Side-chain edits in a nanobody designed against a bacterial PDZ domain

The target is a PDZ domain-containing protein from Methylacidiphilum kamchatkense, of which the sequence shown may be a single domain. The binder is a 116-residue nanobody, numbered sequentially rather than by an antibody scheme. All structures and binding effects here are model predictions, and experiments might show otherwise.

Target sequence: MTVTGDLQNVFGGLHVVDLDPTLRSRLSLSPKATGIYLVDVEGGYPAFDLLYPGDVIEEIRRPGSAPIKIHSVAEFLQLINQIPATESVAVFLQRGNNQMFVLLKP

Starting nanobody: EVQLVESGGGQVETGGSLRLSCQASGSLDNFFVAAWFRQRPGKEREFVATIDMLLDSTTYGSSVKGRFTISRDNAKSTVYLQMNSLKPEDTAVYYCYALQRTSSSWGQGTQVTVSS

The site spans the target's helical residues L23, R26 and L27, strand residues including Y37, D40, G54 and R95, and loop residues including F48, Y52, P53 and N97. The nanobody meets it with all three CDR loops and part of its framework. Each design is compared with the baseline, the best design so far, which is initially the starting nanobody.

In the presence of R101L, predicted binding is greatly diminished. In the baseline, CDR3 residue R101 rests against target N97, and their backbones share a hydrogen bond. The variant has no reliable placement on the target. Leucine could keep the backbone bond, so the loss may reflect a need for a long, polar side chain beside this polar loop.

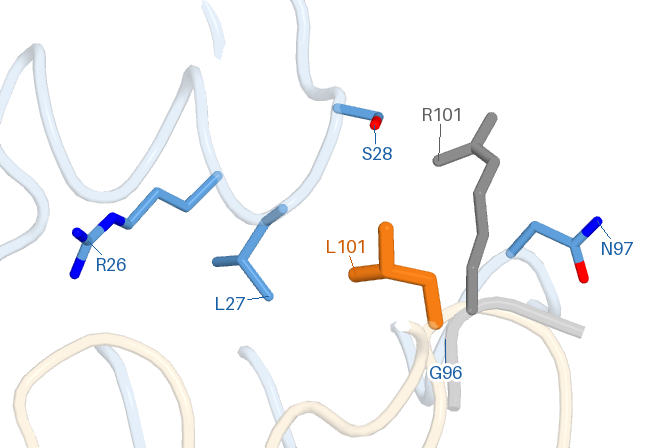
R101L, laid onto the earlier pose near target S28, G96 and N97, with the old side chain gray, the new one orange and target residues blue. Dashes in these pictures mark polar contacts in a single prediction; the text counts only contacts that most of the models share.

After T59W+R101Y, the computed affinity is much lower. CDR2 residue T59 originally hydrogen-bonds to target D40 and R101 meets target N97, but the variant's position is uncertain. Tryptophan replaces a small hydroxyl side chain with a bulky ring, and tyrosine removes a positive charge. Either could be responsible.

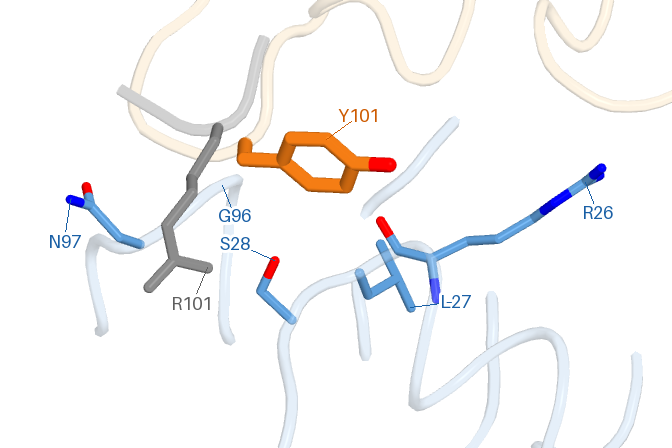
R101Y, laid onto the earlier pose near target S28, G96 and N97.

In the V33T+D52Y variant, modelled recognition is far poorer. In the baseline, CDR1 residue V33 lies against target P53, while CDR2 residue D52 touches and hydrogen-bonds to target Y37. No dependable complex emerges. Threonine adds polarity to a nonpolar contact, and tyrosine may be too large to replace the aspartate.

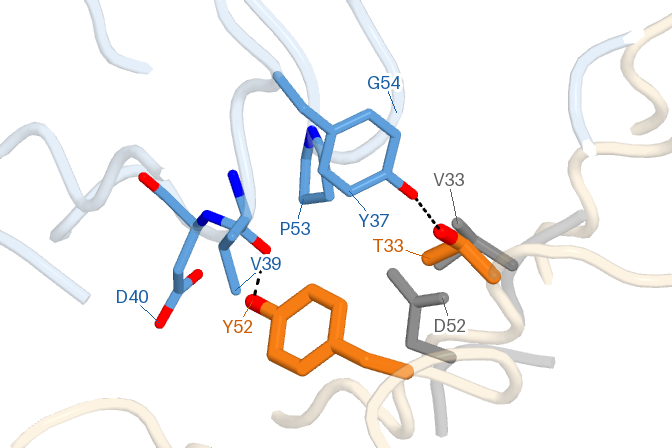
D52Y and V33T near target Y37, P53 and G54.

When F32I+D52L is introduced, predicted binding is severely weakened. CDR1 residue F32 normally leans on target L27, and the variant finds no clear binding position. Isoleucine gives up the aromatic ring, while leucine, though similar to aspartate in shape, cannot hydrogen-bond to target Y37. Their effects cannot be separated.

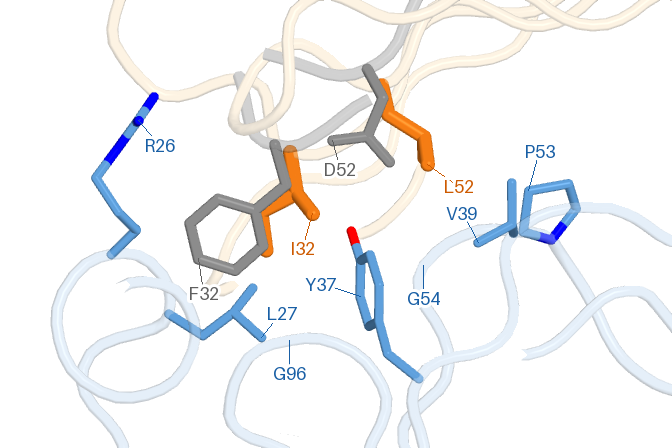
F32I and D52L near target L27 and Y37.

R101L+S104P is predicted to compromise binding heavily. CDR3 residue S104 only grazes target R95 in the baseline, and the variant cannot be placed with confidence. R101L already causes a large loss alone, so this design says little about proline, except that it does not rescue the leucine.

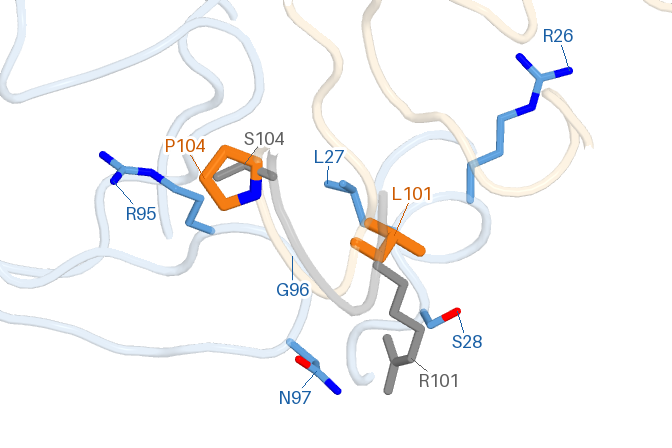
R101L and S104P, laid onto the earlier pose near target R95, G96 and N97.

In the presence of D52V+R101E, modelled binding is sharply diminished. The edits alter the binder's partners for target Y37 and N97, and no well-defined complex remains. Valine has no side-chain group for hydrogen bonding, and glutamate reverses the charge at binder position 101. Both are plausible causes.

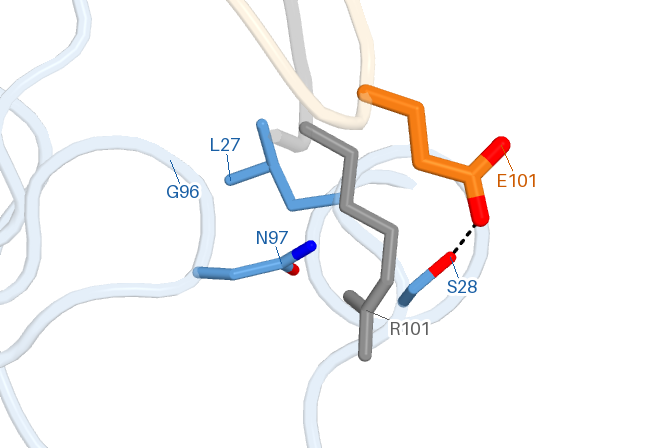
R101E near target S28, G96 and N97.

After F32Y+Y97R, the expected affinity is far lower. In the baseline, F32 contacts target L27 and CDR3 residue Y97 sits against target Y52, whereas the variant's arrangement is unresolved. The first edit adds a hydroxyl to a ring, and the second exchanges a ring for a flexible, charged chain. This design alone cannot apportion the loss.

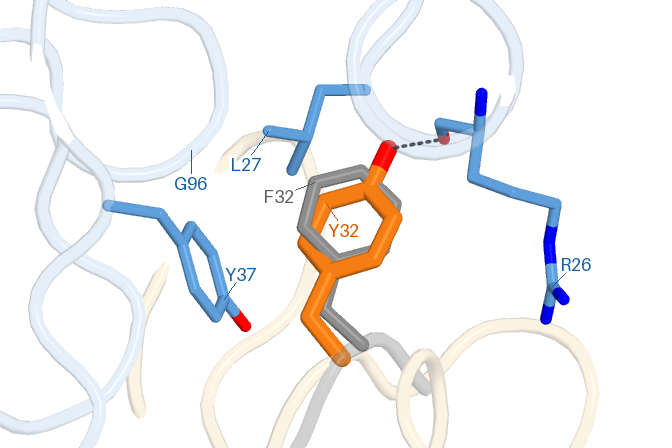
F32Y near target R26, L27 and Y37.

In the N30S variant, predicted recognition is about the same. Neither asparagine nor serine at this CDR1 position makes a lasting contact with the target, which probably explains why the exchange matters little. The edit is not kept.

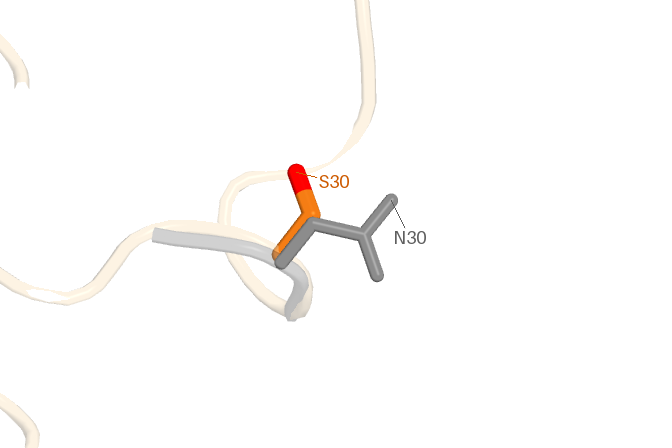
N30S, with no target residue close enough to be drawn.

When L54P is introduced, computed binding is drastically weakened. CDR2 residue L54 nestles among target L23, R26, L27 and Y37, and its backbone hydrogen-bonds to that R26. The proline variant has no trustworthy fit. Proline offers less nonpolar reach, lacks a backbone NH and restricts the loop, so it may disturb both kinds of contact.

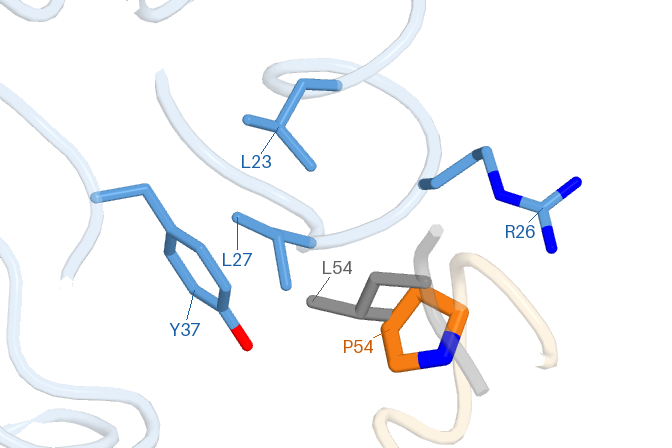
L54P near target L23, R26, L27 and Y37.

T50K is predicted to impair binding severely. The compact CDR2 residue T50 sits against target P53, and with lysine the model cannot settle on a complex. A long, charged side chain probably has too little room beside this nonpolar ring.

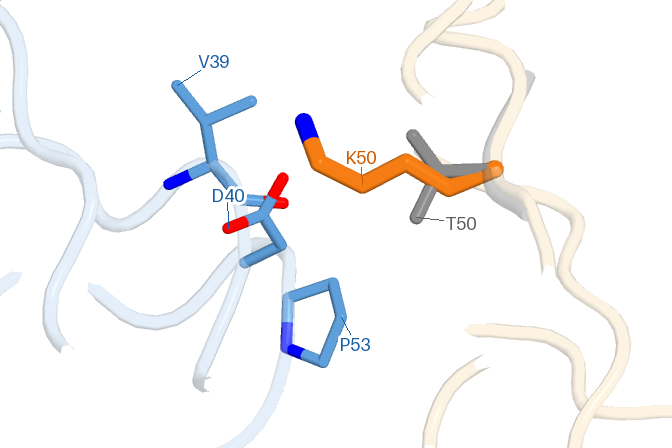
T50K, laid onto the earlier pose near target V39, D40 and P53.

In the presence of D52W+Y97D, expected binding is greatly reduced. Binder D52 and Y97 originally engage target Y37 and Y52, respectively, and the variant's placement is doubtful. Tryptophan may crowd the first contact, while aspartate removes the aromatic surface from the second. Every design that replaces binder D52 fares badly, but each carries another edit.

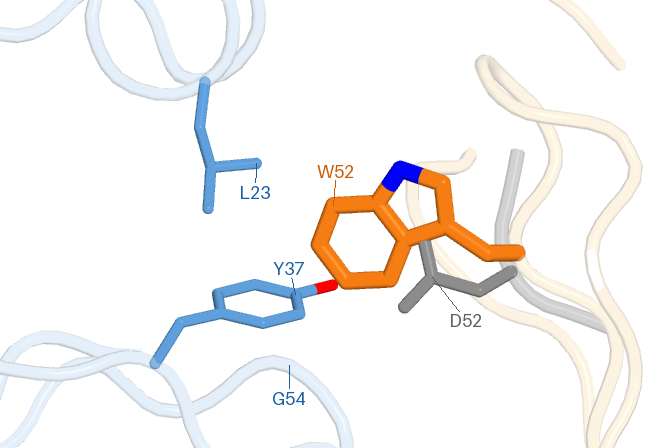
D52W, laid onto the earlier pose near target L23, Y37 and G54.

After L55I+D56G, the modelled affinity is much lower. In the baseline CDR2, L55 touches target L23 and Y37, and D56 forms a salt bridge with target R26. No convincing complex is found for the variant. Glycine cannot make the salt bridge and may loosen the loop, although isoleucine's different branching could also contribute.

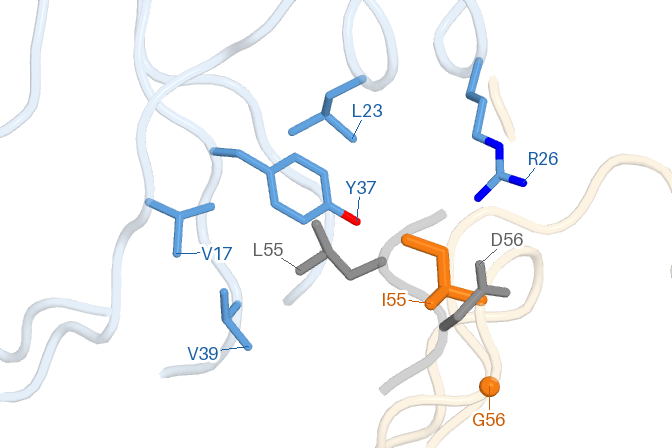
L55I and D56G near target L23, R26 and Y37.

In the F32Y variant, predicted recognition is better, and this design becomes the baseline. Tyrosine lies against target L27 just as phenylalanine does, so the contacts do not explain the gain, though the ring now carries a hydroxyl capable of hydrogen bonding. The result points to Y97R as the likely source of the loss in F32Y+Y97R.

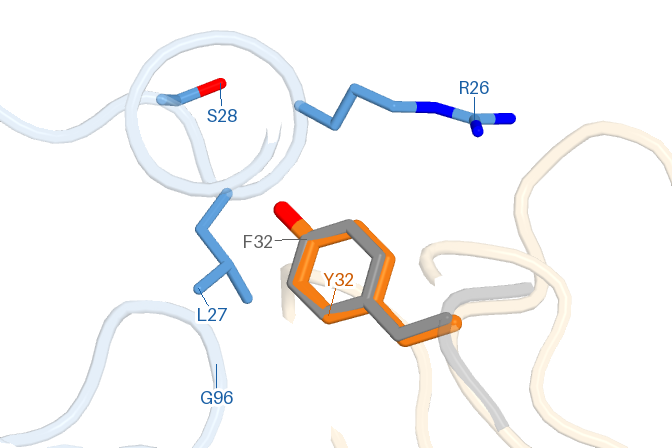
F32Y near target R26, L27 and S28.

When V33I is introduced into the new baseline, computed binding is strongly weakened. Binder V33 contacts target P53, but the isoleucine variant has no secure position. Isoleucine is also nonpolar and only one methylene larger, which suggests a tight limit on size here.

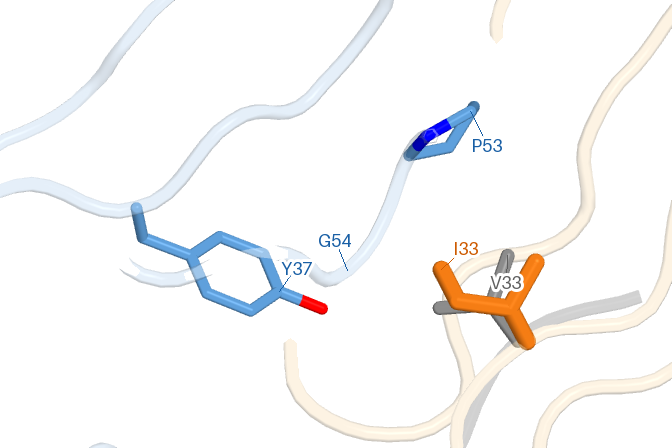
V33I near target Y37, P53 and G54.

Y32P is predicted to compromise binding severely. The binder's tyrosine rests on target L27, and without it the complex is poorly defined. Proline removes the aromatic ring and constrains the CDR1 backbone, either of which could account for the loss.

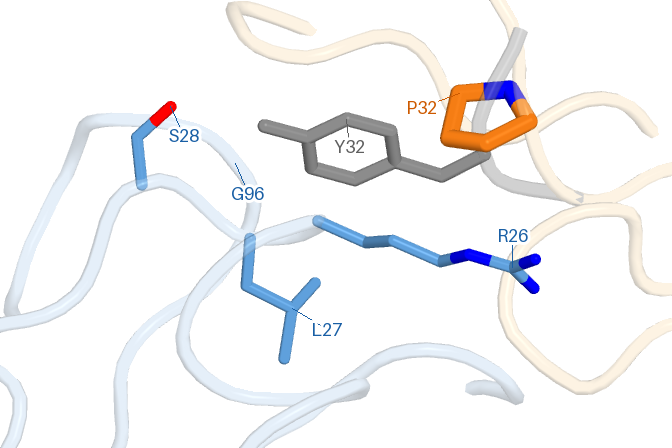
Y32P near target R26, L27 and S28.

In the presence of A34V+M53F, modelled binding is enhanced, and both edits join the baseline. CDR1 position 34 has no persistent target contact as either alanine or valine. In CDR2, M53 makes a backbone hydrogen bond to target R26, whereas F53 only brushes that residue. These contacts do not account for the gain. The larger nonpolar side chains may steady the loops, but neither edit is tested alone.

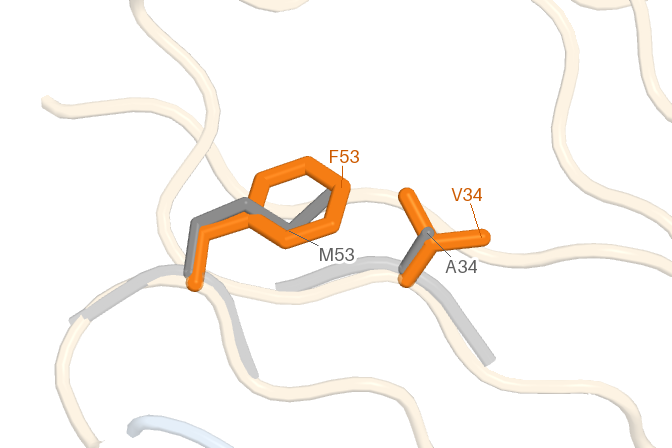
M53F and A34V, with no target residue close enough to be drawn.

After L99H, the predicted affinity is far lower. CDR3 residue L99 lies against target G54 and R95. Histidine keeps these contacts, reaches target D55 and hydrogen-bonds to the backbone of target P53 and G96, but binder R101 no longer packs against target N97. The new bonds may fail to repay the cost of burying a polar ring and shifting the loop.

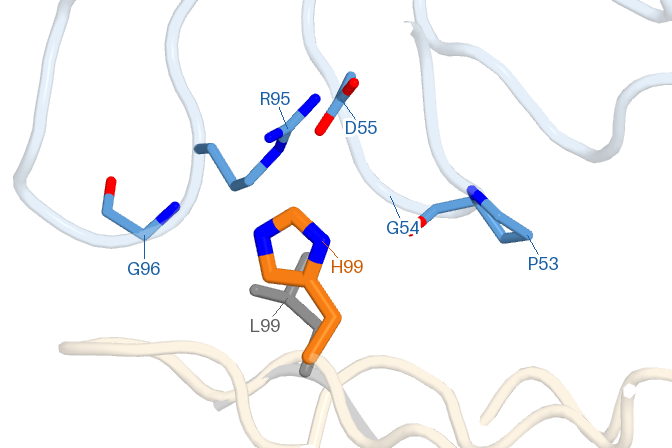
L99H near target P53, G54, D55, R95 and G96.

The best design overall is F32Y+A34V+M53F, which has a confidently modelled interface and is predicted to bind far better than the starting nanobody. In this complex, binder Y32 also hydrogen-bonds to the backbone of target L27, and binder S62 to target E42.

Final nanobody: EVQLVESGGGQVETGGSLRLSCQASGSLDNFYVVAWFRQRPGKEREFVATIDFLLDSTTYGSSVKGRFTISRDNAKSTVYLQMNSLKPEDTAVYYCYALQRTSSSWGQGTQVTVSS

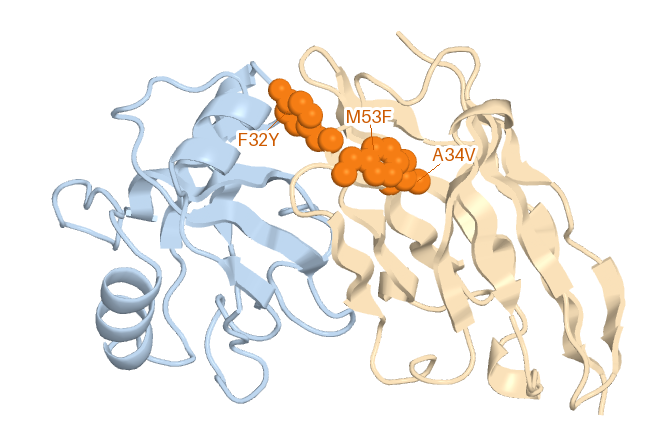
The whole final complex, with the target pale blue, the binder pale orange and the side chains that differ from the start as orange spheres.

For this target, the predictions favor an aromatic residue at binder position 32, preferably tyrosine, against target L27, and leucine at binder position 54 between the target's helix and Y37. Target P53 is best met by the compact binder residues V33 and T50. In CDR3, the preferred residues are a nonpolar L99 beside target G54 and R95, and a long, polar R101 beside target N97. Binder V34 and F53 are favored as a pair.

Paired edits give weaker support for keeping binder D52 and L55 at target Y37, binder D56 at target R26, binder T59 at target D40 and binder Y97 at target Y52. Framework residues F37, R45, F47 and W106, which cover target D40, F48, Y52 and P53, are untested. The predictions disfavor proline at binder positions 32 and 54, longer side chains at 33 and 50, leucine at 101, and histidine at 99 despite its added hydrogen bonds.